Client: One arginine stands out at this site, in a loop near the target's C-terminus, where the binder meets both its backbone and its charged side chain. The target is single-stranded DNA-binding protein from Denitromonas sp.

Its sequence is: MATLNEVRLIGNLGKDPEVREVGGTPNCTVSVATARFRKSENGREEVTQWHRVVLWGQLAEYAGRYLKKGAPVYVGGYLETRKWTDNDGQDHYTTEVVAEDLQGLGARRPAEG

The starting minibinder, 65 residues long, is: MEEEFPFEEIPVLVGGNVIVVRNEEDLEEALELIREKMSDKTSEEVIEILFKILRETLRKILRSS

How do they fit together?

Consultant: The structures and every change in binding discussed here are computed, with no measurement to confirm them. That arginine is target R108, paired with binder E9. The binder's first strand runs past target Y62 and Q103, while its second helix covers target I10, Y74 and L105. Each candidate is compared with the parent, the best design so far.

Client: What does L13I/I53V do to the binder?

Consultant: L13 rests against target Y62 and has a backbone hydrogen bond to Q103; I53 contacts target I10 and L105. Predicted affinity is lower. I13 keeps the same contacts, but V53 no longer reaches target I10. The shorter side chain may cover this hydrophobic patch less well, though either substitution could contribute.

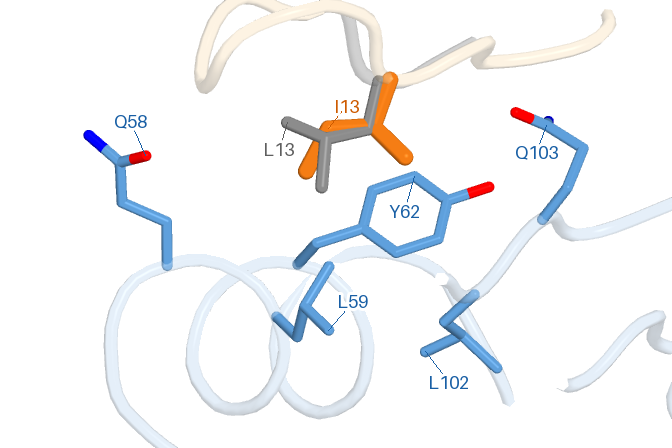
L13I is shown near target Y62 and Q103, with the old side chain gray, the new one orange and target residues blue. In every panel, a dashed line is a polar contact in that particular model; some don't hold up in repeat predictions, and the text doesn't count them.

Client: And V12I/L50I?

Consultant: V12 touches target Q103, and L50, on the second helix, lies against target I10, Y74 and L105. This candidate is predicted to bind more tightly and becomes the parent. I12 still touches Q103, while I50 retains only Y74, so the contacts do not explain the gain.

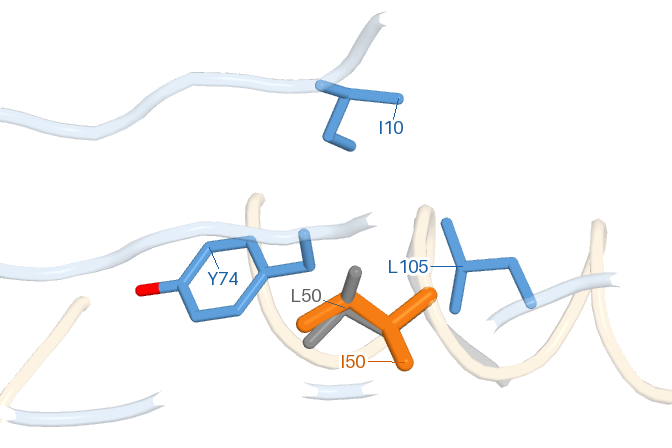
L50I is shown with target I10, Y74 and L105.

Client: How does K37Y/V46I fare?

Consultant: K37, on the first helix, only grazes target D101, and V46 sits on target Y74. The pair is predicted to be neutral, so the parent stays. Y37 hydrogen-bonds to D101 and I46 adds target R8, but binder P11 loses its backbone bond to target Q103. These changes may offset each other.

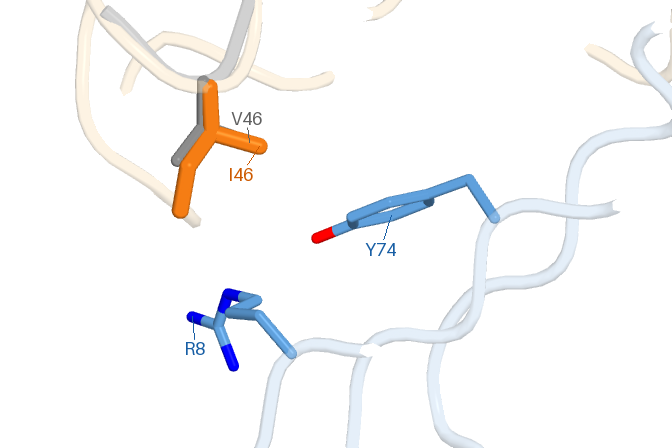
V46I is shown beside target R8 and Y74.

Client: What about P11L/L13F, in the first strand?

Consultant: P11 makes backbone hydrogen bonds to target Y62 and Q103 and nestles against Y66 and R108; L13 also meets Y62 and Q103. The modelled interface deteriorates sharply. No reliable bound arrangement emerges, so I can only suggest that losing proline's rigidity or adding bulk disturbs the strand.

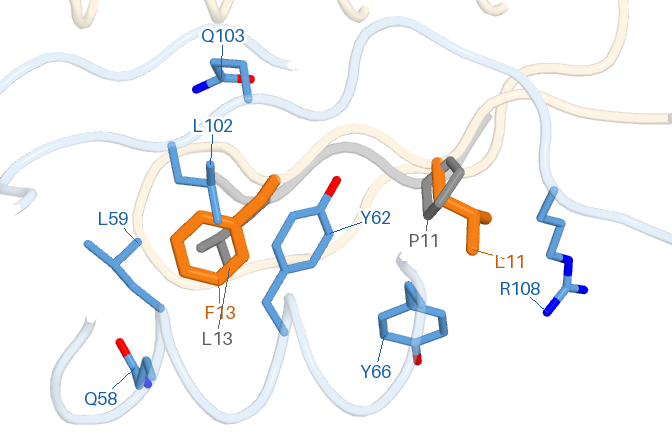
P11L/L13F is shown among target Y62, Y66, Q103 and R108.

Client: What happens with P11F/I53V?

Consultant: P11 sits by target Y62, Y66, Q103 and R108, and I53 by target I10 and L105. Predicted affinity is much lower. F11 lacks the Q103 bond, V53 loses target I10, and binder E9 loses its salt bridge to R108. New contacts elsewhere apparently cannot compensate, perhaps because the large ring displaces its neighbours.

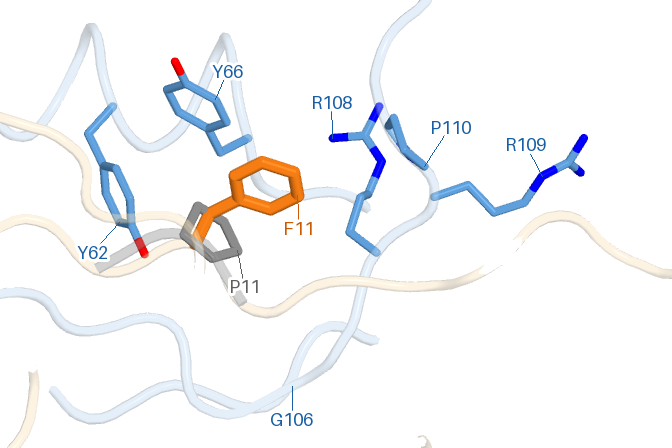
P11F is shown with target Y62, Y66 and R108.

Client: And P6N/E8L, in the binder's opening loop?

Consultant: P6 brushes target R109, while E8 lies along target A107 and R108. This pair is expected to hurt considerably. N6 remains peripheral, L8 shifts to R109, and binder P11 and I12 lose their contacts with target Q103. Glutamate plausibly suits this arginine-rich stretch better than leucine does.

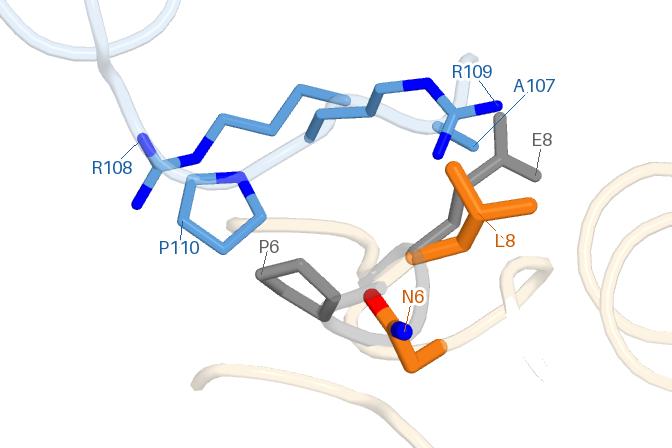
P6N/E8L is shown along target A107, R108, R109 and P110.

Client: How about I12S/K41S?

Consultant: I12 contacts target Q103, and K41, in the loop between the helices, forms a salt bridge with target D101. The candidate is predicted to bind far more weakly, and its placement is uncertain. Serine supplies neither isoleucine's bulk and strand preference nor lysine's charge, and either loss could matter.

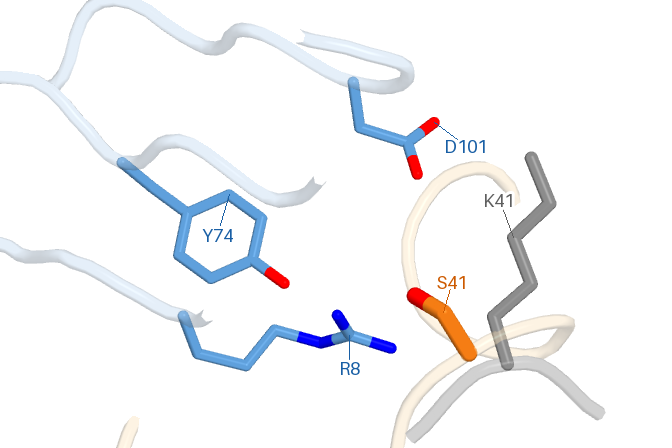
K41S is overlaid on the parent's pose near target R8, Y74 and D101.

Client: What comes of K37N/T42I?

Consultant: Both make only glancing contact, K37 with target D101 and T42 with target R8. The modelled interface deteriorates. N37 has no stable partner and I42 presses against D101, while binder P11 loses its bond to target Q103 and binder M38 leaves target Y74. A hydrocarbon beside a carboxylate may be a poor match.

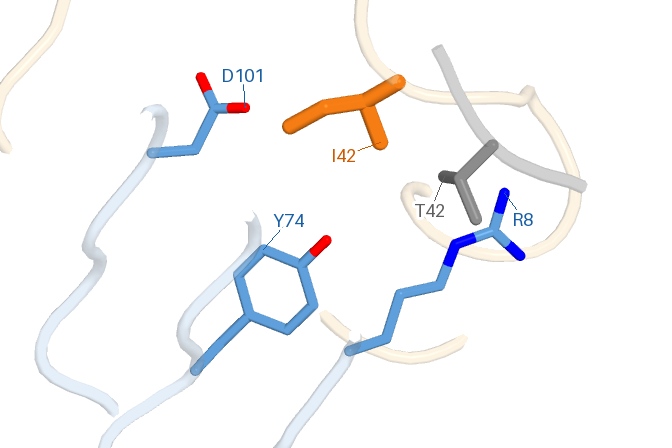
T42I is shown with target R8, Y74 and D101.

Client: What is the effect of F7M/E9D?

Consultant: F7 skims target R108 and P110. E9 holds R108 through a backbone hydrogen bond and a salt bridge, and touches P110. Predicted affinity is essentially unchanged, and the parent is retained. M7 just reaches P110, and D9 keeps both links to R108, suggesting that a shorter acid can serve here.

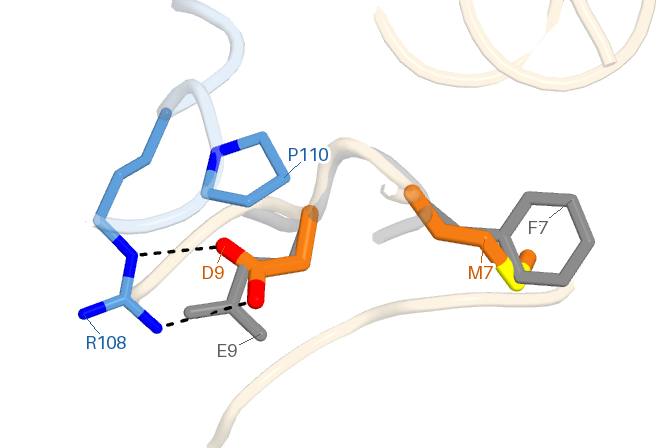
F7M/E9D is shown beside target R108 and P110.

Client: And I10Y/L54F?

Consultant: The binder's own I10 lightly contacts target G104 and G106, and L54 leans on target L105. The pair is predicted to be strongly deleterious. There is no dependable complex to inspect, but the aromatic rings may be too large for the space between the binder and the target's backbone.

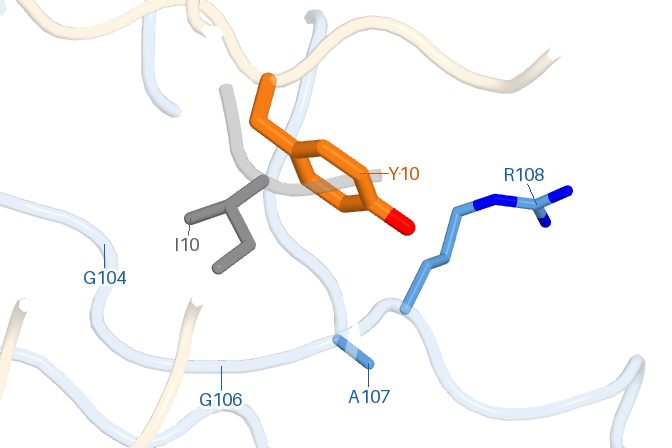
Binder I10Y is shown near target G104, G106, A107 and R108.

Client: Where does I12A/I61Y lead?

Consultant: I12 meets target Q103, and I61, late in the second helix, meets target A107. Predicted affinity is far lower, and the binder cannot be placed with confidence. Alanine may support the strand poorly, or tyrosine may crowd A107; the two effects cannot be separated.

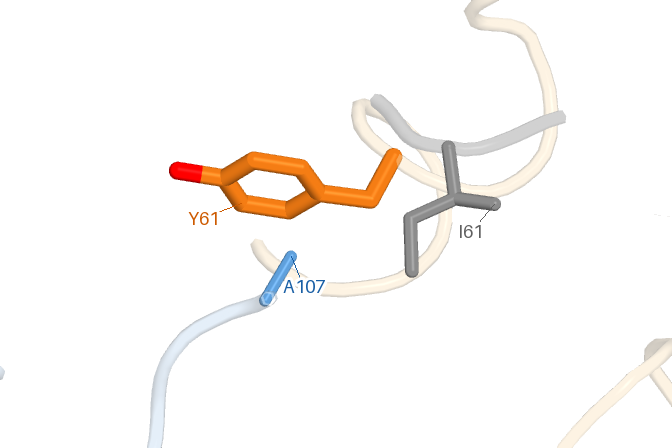
I61Y is overlaid on the parent's pose beside target A107.

Client: What about L13N/I34Y?

Consultant: L13 contacts target Y62 and Q103, whereas I34, on the first helix, has no lasting target contact. The modelled interface improves, making this the new parent. N13 keeps both contacts and adds a hydrogen bond to target Q58, as does the backbone of binder G16. Y34 hydrogen-bonds to target D101, although binder K41 loses its salt bridge there. The new polar pairings probably outweigh that loss and some lost packing, but neither substitution can take sole credit.

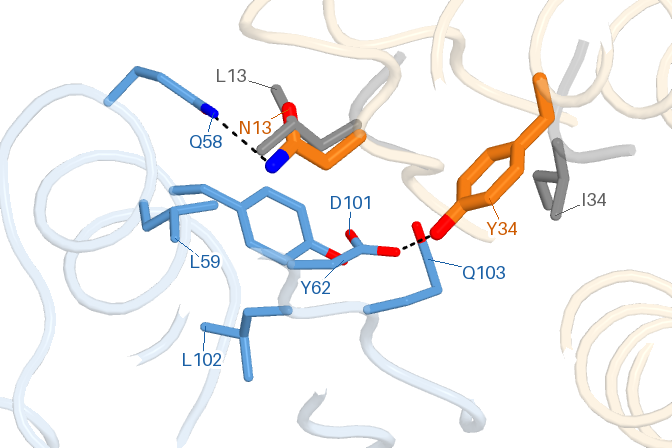
L13N/I34Y is shown with target Q58, Y62, D101 and Q103.

Client: How does I10W/P11D compare with that parent?

Consultant: Binder I10 grazes target G106, and P11 still engages target Y62, Y66, Q103 and R108. The candidate is predicted to bind much more weakly, with no trustworthy pose. Tryptophan's bulk or a charge in proline's snug position could upset the strand.

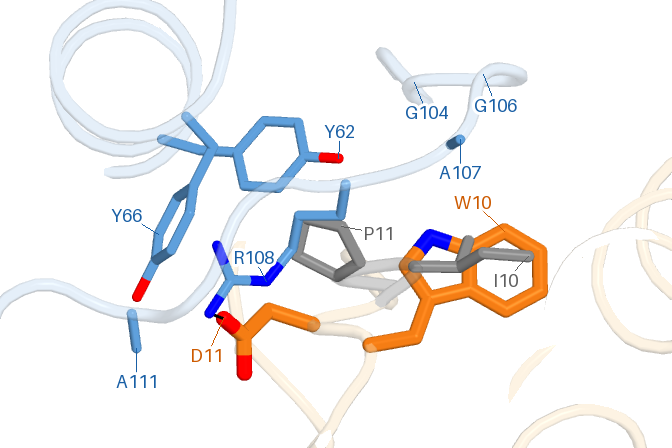
I10W/P11D is shown among target Y62, Y66, G106 and R108.

Client: And V18I/V46M?

Consultant: V18, on the second strand, touches target Y62 and Y66, and V46 touches target R8 and Y74. These substitutions are predicted to be neutral and are not carried forward. I18 and M46 keep the same partners, so both positions seem to accommodate a somewhat larger hydrophobic side chain.

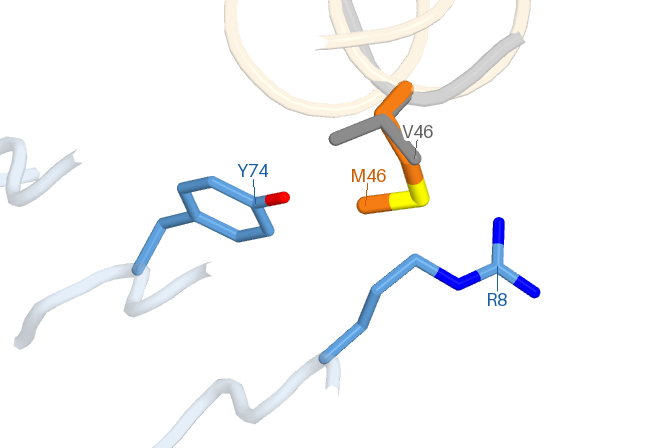
V46M is shown against target R8 and Y74.

Client: What does T42F/V46I do?

Consultant: In this parent T42 hydrogen-bonds to target D101, with V46 against target R8 and Y74. The pair is expected to hurt badly. I46 keeps its partners, but F42 lies on Y74 and D101, and the hydrogen bonds to D101 from binder positions 42 and 34 both disappear. Since V46I also appears in a neutral candidate, suspicion falls on phenylalanine depriving the acid of its donors.

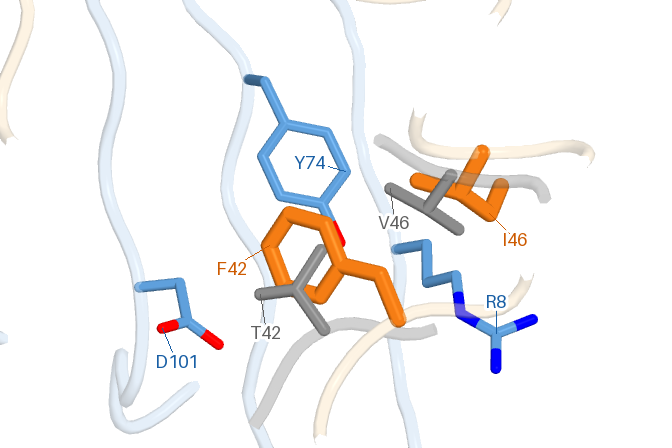
T42F/V46I is shown with target R8, Y74 and D101.

Client: How about E8L/Y34L?

Consultant: E8 lies along target A107 and R108, and Y34 bonds to target D101. Predicted affinity is much lower. L8 trades R108 for target R109, while L34 makes no persistent contact. Removing an acid near the arginines and removing a donor near D101 may both be costly.

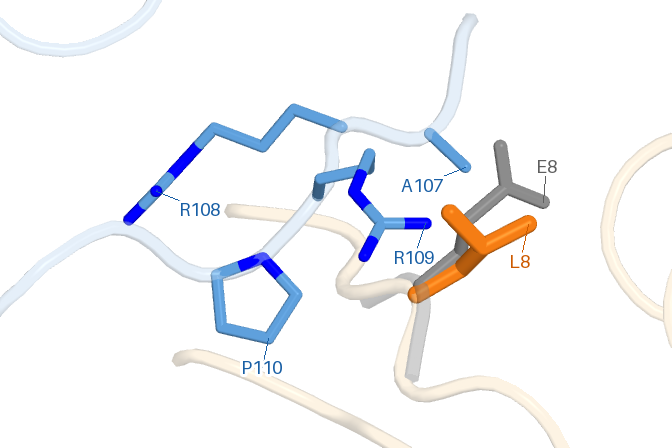
E8L is shown near target A107, R108 and R109.

Client: And E8L/Y34F?

Consultant: The starting contacts are the same, E8 with target A107 and R108, and Y34 with target D101. Here too the modelled interface deteriorates greatly. L8 touches only target R109, and F34, lacking the hydroxyl, has no steady partner. Keeping the ring does not rescue the pair, but the shared E8L prevents us from isolating the hydroxyl's worth.

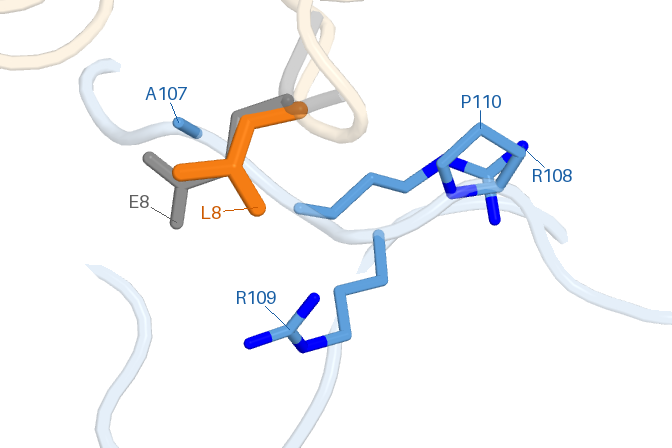
E8L is shown alongside target A107, R108, R109 and P110.

Client: Which design comes out best overall?

Consultant: The one carrying V12I/L13N/I34Y/L50I. It is predicted to bind far more tightly than the starting design, and its interface is modelled with confidence.

Its sequence is: MEEEFPFEEIPINVGGNVIVVRNEEDLEEALELYREKMSDKTSEEVIEIIFKILRETLRKILRSS

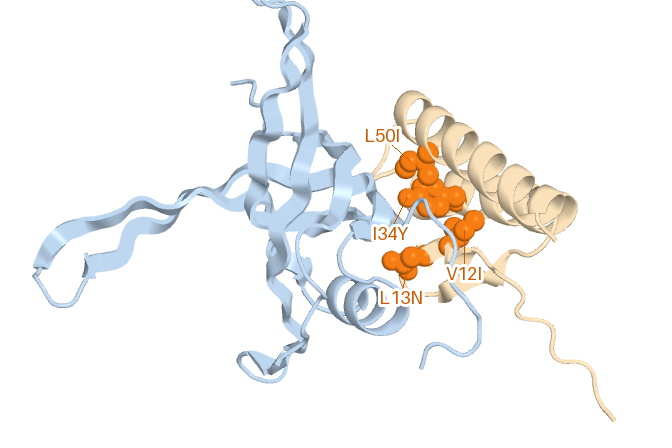
The whole final complex is shown with the target pale blue, the binder pale orange and the side chains that differ from the start as orange spheres.

Client: So what does this target want from a binder?

Consultant: The predictions favor a strand whose backbone hydrogen-bonds to target Y62 and Q103, with proline at binder position 11 and a branched hydrophobic residue such as isoleucine at 12. Just before it, they favor acids at 8 and 9 facing the target's arginine loop, with either glutamate or aspartate at 9.

Polar target residues appear to want polar partners: binder N13 for target Q58, and the hydroxyls of binder Y34 and T42 for target D101. Aliphatic side chains at binder positions 46, 50, 53, 54 and 61 cover target Y74, L105 and A107, while binder T57 bonds to the L105 backbone. Binder positions 18 and 46 tolerate a little extra size.

The predictions argue against replacing binder P11, putting aromatic rings at 10, 54 or 61, shrinking 12 or 53, and placing hydrophobic residues at 8 or 42. Because every substitution comes paired with another, each of these preferences remains an inference.